# Substitutions in a minibinder against bacterial gluconokinase

The binder covers a surface of bacterial gluconokinase formed by two helical regions and a neighbouring glycine-rich loop, where exposed hydrophobic side chains lie among charged ones.

Target sequence: MLILVMGVTGAGKSTVGRALATRLGLPFYDADDFHPPENRRKMAANVPLDDADRRPWLERLANEASTWERTGGAVLACSALKRAYRDLLFSRVTDARIVFLEIAREDVAARLERRKGQHAIIGEYDRVLAGQFRDLEAPDEAIRVSALLAPAEIVERVVAHLNREGLSLRHGSNRPPE

Starting binder, 70 residues: SKKKKYKKAVKKAIKSPKGVDELLEAMMNVTEEDKDELMEIMLEELEKVKDPKSRKRLKNAMVFFLIKNS

Predicted starting complex, target first:
Amino acid sequence: MLILVMGVTGAGKSTVGRALATRLGLPFYDADDFHPPENRRKMAANVPLDDADRRPWLERLANEASTWERTGGAVLACSALKRAYRDLLFSRVTDARIVFLEIAREDVAARLERRKGQHAIIGEYDRVLAGQFRDLEAPDEAIRVSALLAPAEIVERVVAHLNREGLSLRHGSNRPPE
Amino acid sequence: SKKKKYKKAVKKAIKSPKGVDELLEAMMNVTEEDKDELMEIMLEELEKVKDPKSRKRLKNAMVFFLIKNS
Repeated sequence: MLILVMGVTGAGKSTVGRALATRLGLPFYDADDFHPPENRRKMAANVPLDDADRRPWLERLANEASTWERTGGAVLACSALKRAYRDLLFSRVTDARIVFLEIAREDVAARLERRKGQHAIIGEYDRVLAGQFRDLEAPDEAIRVSALLAPAEIVERVVAHLNREGLSLRHGSNRPPE
Repeated sequence: SKKKKYKKAVKKAIKSPKGVDELLEAMMNVTEEDKDELMEIMLEELEKVKDPKSRKRLKNAMVFFLIKNS
């Protein structure tokens, strides 16, 4: 099982993803750690990645996710804002679950305004936020949780949803009859 | 010291686009304890920079760092 924790920047994907991974006894990965150097340079220069930039990154993640699933499962933090990105990411896994951290643009902005140094770069990061909300294709097939809840509460709501879906982490998980 | 290493990396990024690679490496490897210090160093150096291209280059790196840690 691969669990994707997705949302825009500032939604708390890494914080929630780590807490969820600990709660489920699974490894945690951050998708941003898998970018090739050329993507990282674009990101550091505030140059938007295009789909040609994203494809090798998403393909690497899809290959890693296949391995993670075979070795017991994982929690992955990734923005994965468009459906096409999620489809490619999941193309080599059999059991994928999405946790979508919902947050309004003004609430993300409020969180970033509290961070050290934000005042020097307000205009620049506002453009990043605008782009992410423009790109966001909210998944319908996800466990949707407000990012305004405390991380521990988010985790317990996700676990409750997984339990209602009959999650088996080790054995006996069968597909419905065909 | 770690502070001097961070300051060197920030100054290299100010001097040229190629210098951003060293700052980026520092950003990717910075410990949780040092994140606020690295941001403070970038703010301090930004105040000294007059060249618009160098200012923009450092601001872009600061945006990346802020977003990565959010």

The binder's fourth helix makes most of the contact, touching target Met43 to Asn46 in one region and Ile121 to Val128 in the other. Its second helix meets target Arg40, Arg41 and Ala44, and its third lies against target Lys116 and Gly117. All structures and outcomes here are computational predictions, not measurements. Each trial alters the working design, the best so far, and is compared with it.

Trial 1. Glu40Trp + Lys59Tyr + Met62Lys + Val63Ile is predicted to impair binding severely. Binder Glu40 had formed a salt bridge with target Lys116, and the other three, in the fourth helix, had all rested on target Ile121. Losing the bridge and putting a charge beside that hydrophobic residue could both hurt, but the variant cannot be placed reliably, so its contacts are unknown.

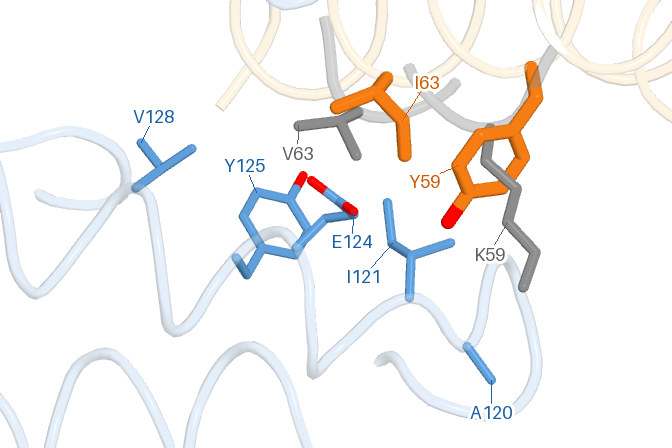
Lys59Tyr and Val63Ile near target Ile121, Glu124 and Tyr125, with old side chains gray, new ones orange and target residues blue. Here and below, any dashes link polar atoms that lie close in one sampled model; the text counts only contacts that most of the models share.

Trial 2. With Ser70Asp, the modelled interaction gets stronger. The binder's terminal serine only grazed the target. Aspartate lies against target Thr9 and Gly10, hydrogen bonds to the backbone of Gly10, Ala11 and Lys13, and forms a salt bridge with Lys13. Loops of this kind normally cradle phosphate, which probably explains why a carboxylate suits the site. This becomes the working design.

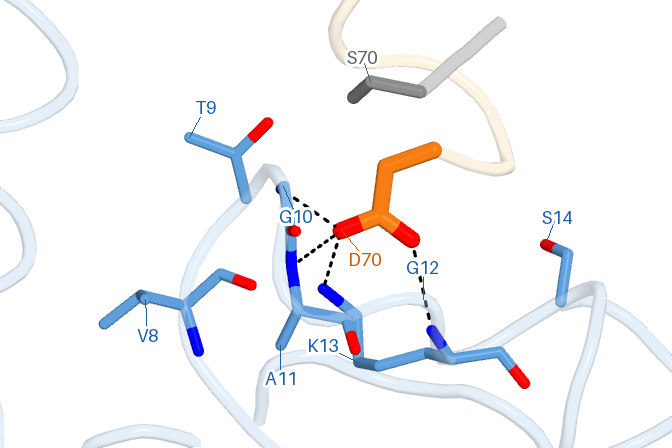
Ser70Asp beside the target loop from Val8 to Ser14.

Trial 3. Lys53Glu leaves predicted binding about the same. Neither side chain at this fourth-helix position keeps contact with the target, so the charge reversal seems to have little to act on. A salt bridge appears between binder Lys68 and target Asp30 without evident benefit, and Lys53 stays.

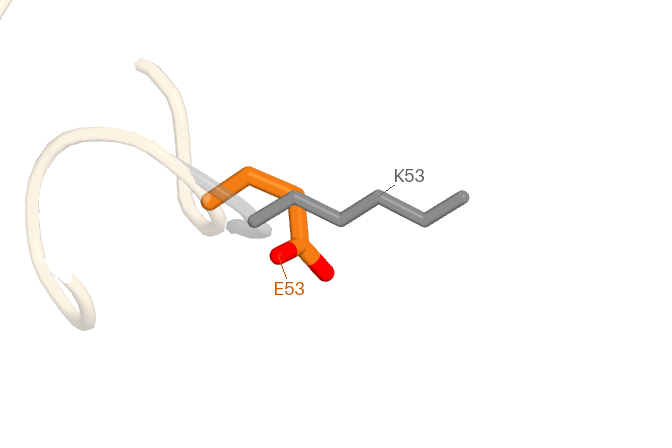
Lys53Glu, with no target residue near enough to be drawn.

Trial 4. Glu32Leu + Glu40Lys + Phe64Leu + Ile67Val is predicted to weaken binding. The two third-helix glutamates give up their salt bridges to target Arg18 and Lys116. Binder Leu64 still covers target Met43 and Ala44, while Val67 keeps target Tyr125 and trades Val128 for Thr9. Binder Leu24 also loses target Arg41, and binder Ala61 its backbone hydrogen bond to Ala44. The cost cannot be assigned to any one substitution.

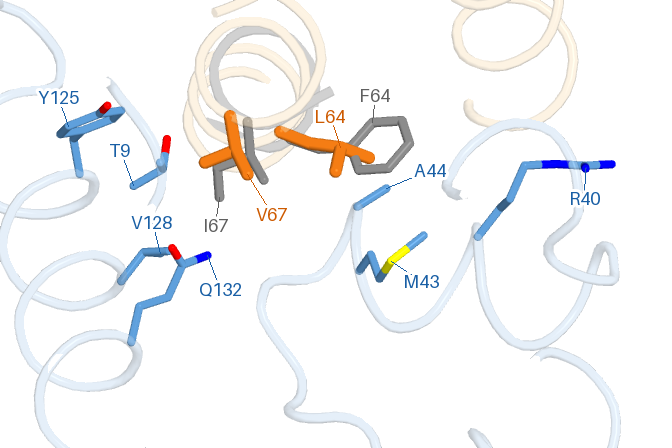
Ile67Val and Phe64Leu with target Thr9, Met43, Ala44, Tyr125 and Val128.

Trial 5. After Glu32Asp + Lys59Pro + Lys68Asn + Asn69Ser, the modelled interaction gets much weaker. Binder Glu32, Lys59 and Lys68 had paired with target Arg18, Glu124 and Asp33, respectively. No dependable arrangement of the new complex emerges. Proline may disrupt the fourth helix, though the removal of charged partners could matter too.

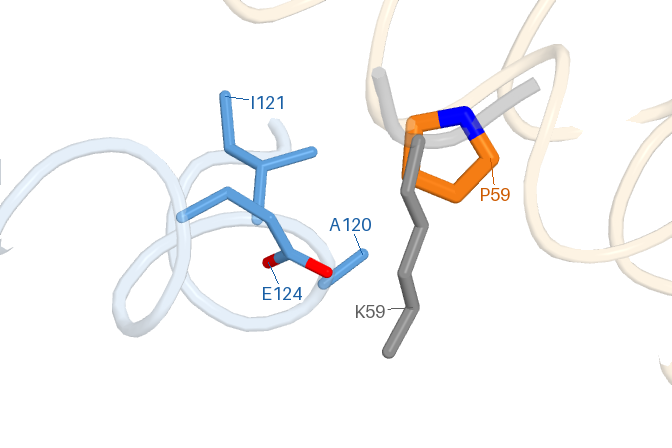
Lys59Pro near target Ala120, Ile121 and Glu124.

Trial 6. Asp70Arg is predicted to impair binding. Arginine retains contact with target Thr9 but loses the hydrogen bonds to the loop backbone and the salt bridge to target Lys13. A long cation is a poor partner for backbone amides and a lysine, which supports the idea that this site prefers an anion. Asp70 stays.

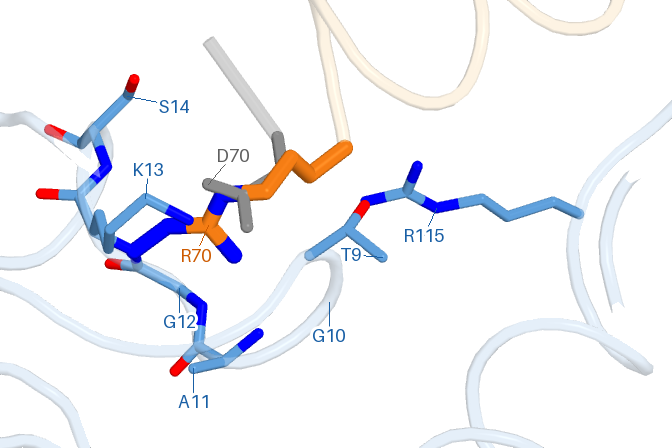
Asp70Arg with target Thr9 to Ser14 and Arg115.

Trial 7. Leu43Tyr makes no appreciable difference to predicted binding. Leucine in the binder's third helix sits against target Gly117, and tyrosine keeps that contact while also reaching Ala120. The extra reach apparently adds little, and leucine is retained.

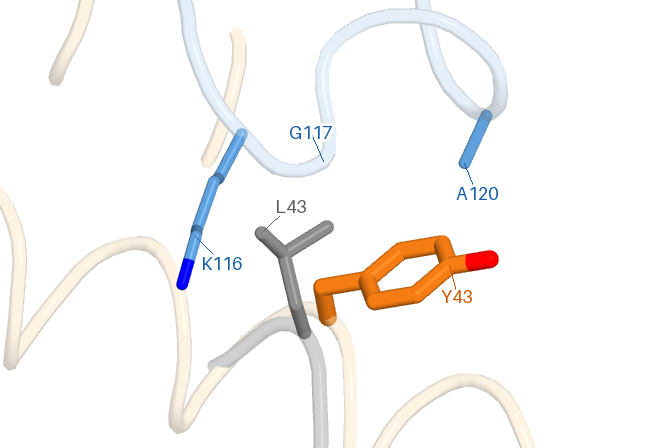
Leu43Tyr beside target Lys116, Gly117 and Ala120.

Trial 8. With Glu32Val + Ala61Leu + Val63Arg + Leu66Phe, the modelled interaction gets weaker. Binder Arg63 gains a hydrogen bond to target Asn46 but leaves Ile121 and Tyr125, and binder Phe66 fails to reproduce leucine's packing on that same pair. Position 61 loses its backbone bond to target Ala44, and the salt bridges from binder positions 32, 68 and 70 disappear. Poorer hydrophobic fit is a plausible contributor, even though binder Ile67 now reaches Ile121.

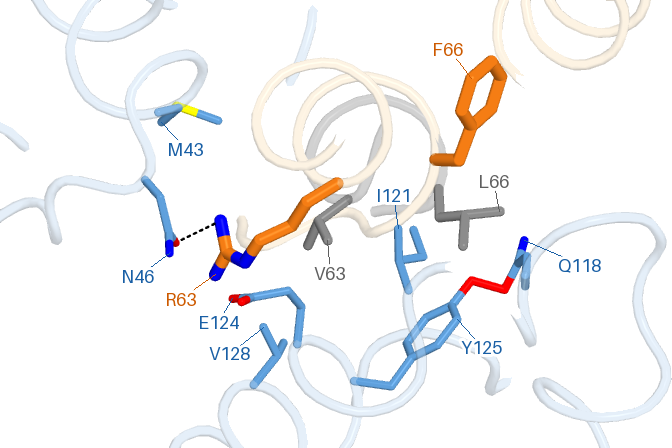
Val63Arg and Leu66Phe among target Asn46, Gln118, Ile121, Glu124 and Tyr125.

Trial 9. Glu32Lys leaves the modelled interaction essentially unchanged. The salt bridge to target Arg18 goes and the lysine finds no lasting partner, while binder Lys68 picks up target Asp30. Either the Arg18 bridge is worth little or the new pairing offsets it. The working design keeps Glu32.

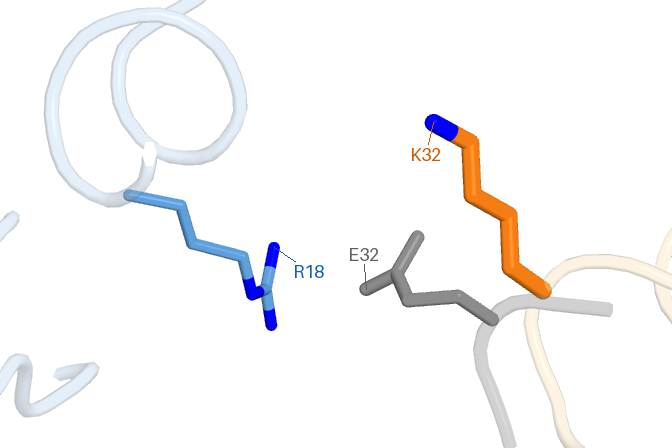
Glu32Lys near target Arg18.

Trial 10. Ile67Val on its own is predicted to be neutral and is not kept. The shorter side chain stays on target Tyr125 and exchanges Val128 for Thr9. Either branched hydrophobic residue seems adequate here, so this substitution alone is unlikely to explain the loss in trial 4.

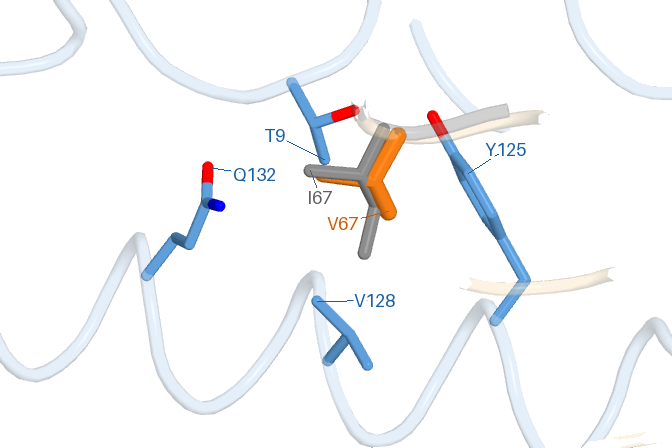
Ile67Val with target Thr9, Tyr125, Val128 and Gln132.

Trial 11. Lys35Ile + Lys56Gln + Ala61His + Ile67Val is predicted to improve binding. In the third helix, Ile35 removes a positive charge close to target Arg18. In the fourth, Gln56 hydrogen bonds to target Glu124 where lysine had no steady partner, His61 bonds to the backbone of target Ala44 as alanine's main chain did, and Val67 stays on Tyr125. Elsewhere, binder Val63 and Lys68 gain contacts while Leu24, Met28 and Glu32 lose some. Reduced repulsion and new hydrogen bonding may both help, but neither is isolated. All four substitutions enter the working design.

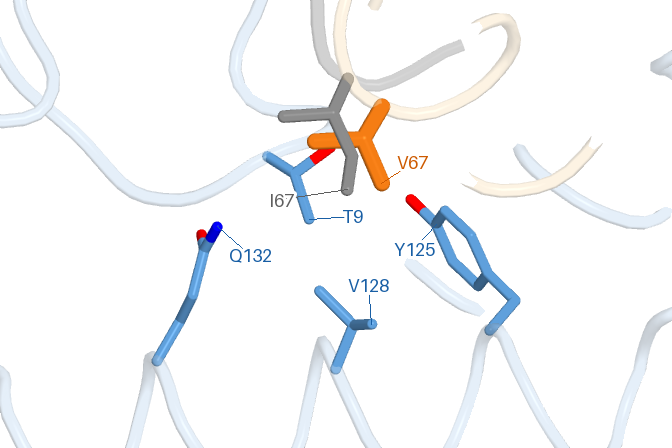
Ile67Val, one of this trial's substitutions, near target Thr9, Tyr125, Val128 and Gln132.

Trial 12. Phe64His is predicted to weaken binding. Histidine still lies on target Met43 and Ala44, but its smaller, more polar ring is probably a worse match for that nonpolar patch. Nearby, binder Val63, Leu66 and Lys68 lose contact with target Asn46, Ile121 and Asp32, respectively, and gains at binder positions 32, 40 and 61 do not make up the difference. Phe64 stays.

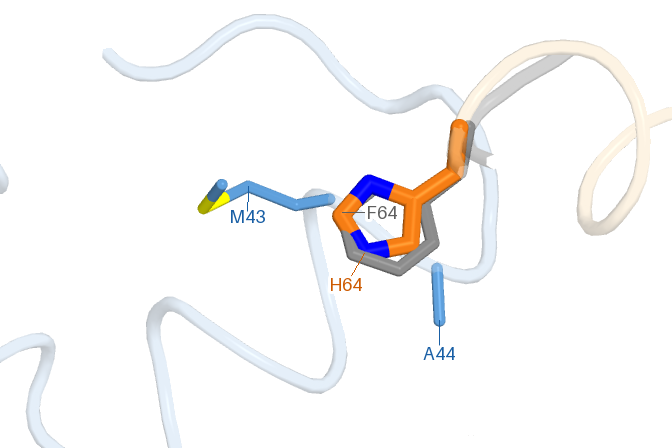
Phe64His against target Met43 and Ala44.

Trial 13. With Ile35Val, predicted binding holds about level. Isoleucine only brushed target Arg115, and valine makes no persistent contact. If position 35 helped in trial 11, removing the lysine is a likelier reason than any packing by isoleucine. Ile35 is retained.

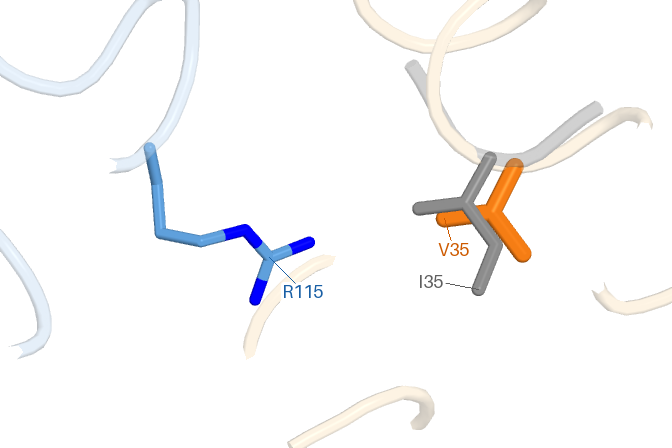
Ile35Val near target Arg115.

Trial 14. Asn69Gln has little effect on the modelled interaction. The hydrogen bond from this binder residue's backbone to target Arg115 gives way to a glancing contact, which suggests that the bond contributes little. Asn69 remains.

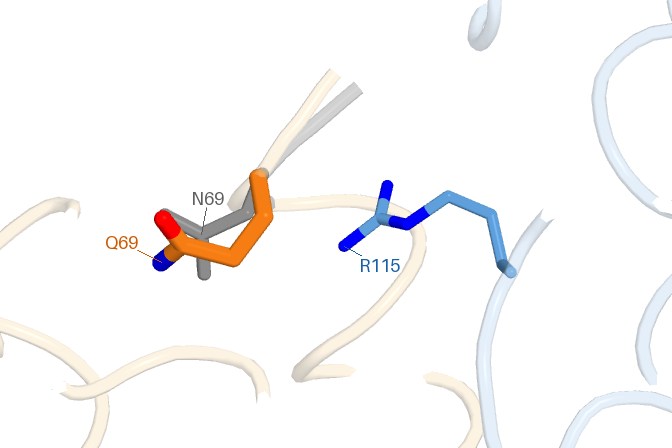
Asn69Gln beside target Arg115.

Trial 15. Leu24Ile is predicted to strengthen binding. In the working design, this second-helix leucine rests only on target Arg40, whereas isoleucine engages Arg40, Arg41 and Ala44, restoring the reach that leucine had at the start. The two are the same size, so the gain probably comes from shape, with earlier branching better fitting the alanine and the arginines' aliphatic stems. The substitution is kept.

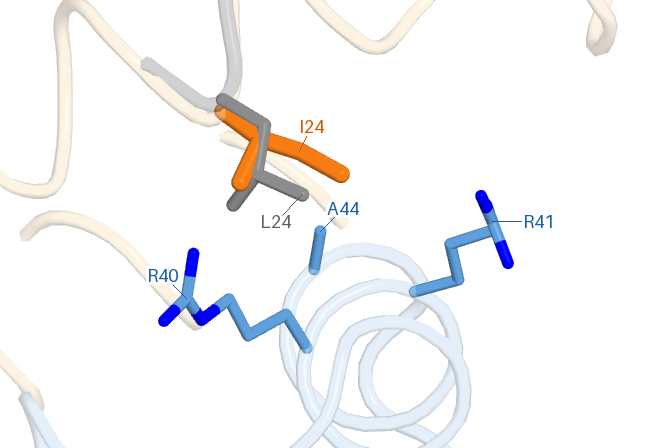
Leu24Ile against target Arg40, Arg41 and Ala44.

The best design is that of trial 15, carrying Leu24Ile + Lys35Ile + Lys56Gln + Ala61His + Ile67Val + Ser70Asp. It is predicted to bind far better than the starting binder, and its interface is modelled with confidence.

Final sequence: SKKKKYKKAVKKAIKSPKGVDELIEAMMNVTEEDIDELMEIMLEELEKVKDPKSRQRLKNHMVFFLVKND

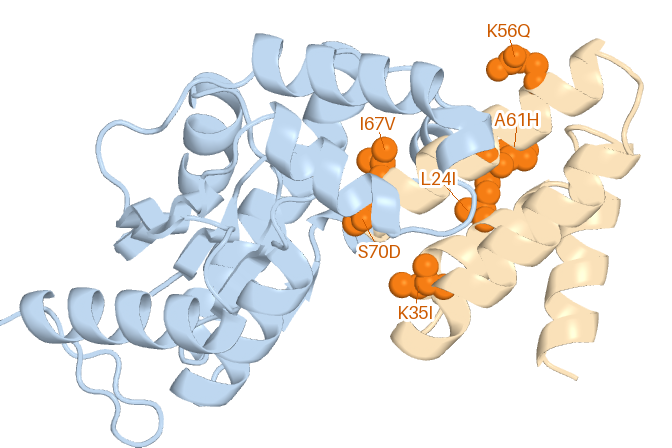
The whole final complex, with the target pale blue, the binder pale orange and side chains that differ from the start as orange spheres.

The predictions favor a small acidic residue at binder position 70, beside the target's glycine-rich loop. Its exact partners vary: in the final model Asp70 touches Gly10, pairs with Arg115 and hydrogen bonds to Tyr125. They also favor hydrophobic side chains on both helical regions, with binder Ile24 against target Arg40, Arg41 and Ala44, binder Phe64 on Met43 and Ala44, and binder Met62, Val63, Leu66 and Val67 over the Ile121 and Tyr125 patch. Around these, binder Asp21, Glu40 and Lys68 complement target Arg41, Lys116 and Asp30, although none is tested alone. Support for an uncharged position 35, Gln56 and His61 likewise comes from a combined change.

The predictions argue against arginine at 70 and histidine at 64. Less directly, they disfavor proline within the fourth helix, charged or bulkier residues facing target Ile121, and loss of the acid at 40. The single substitutions tried at binder positions 32, 43, 53 and 69 make little predicted difference.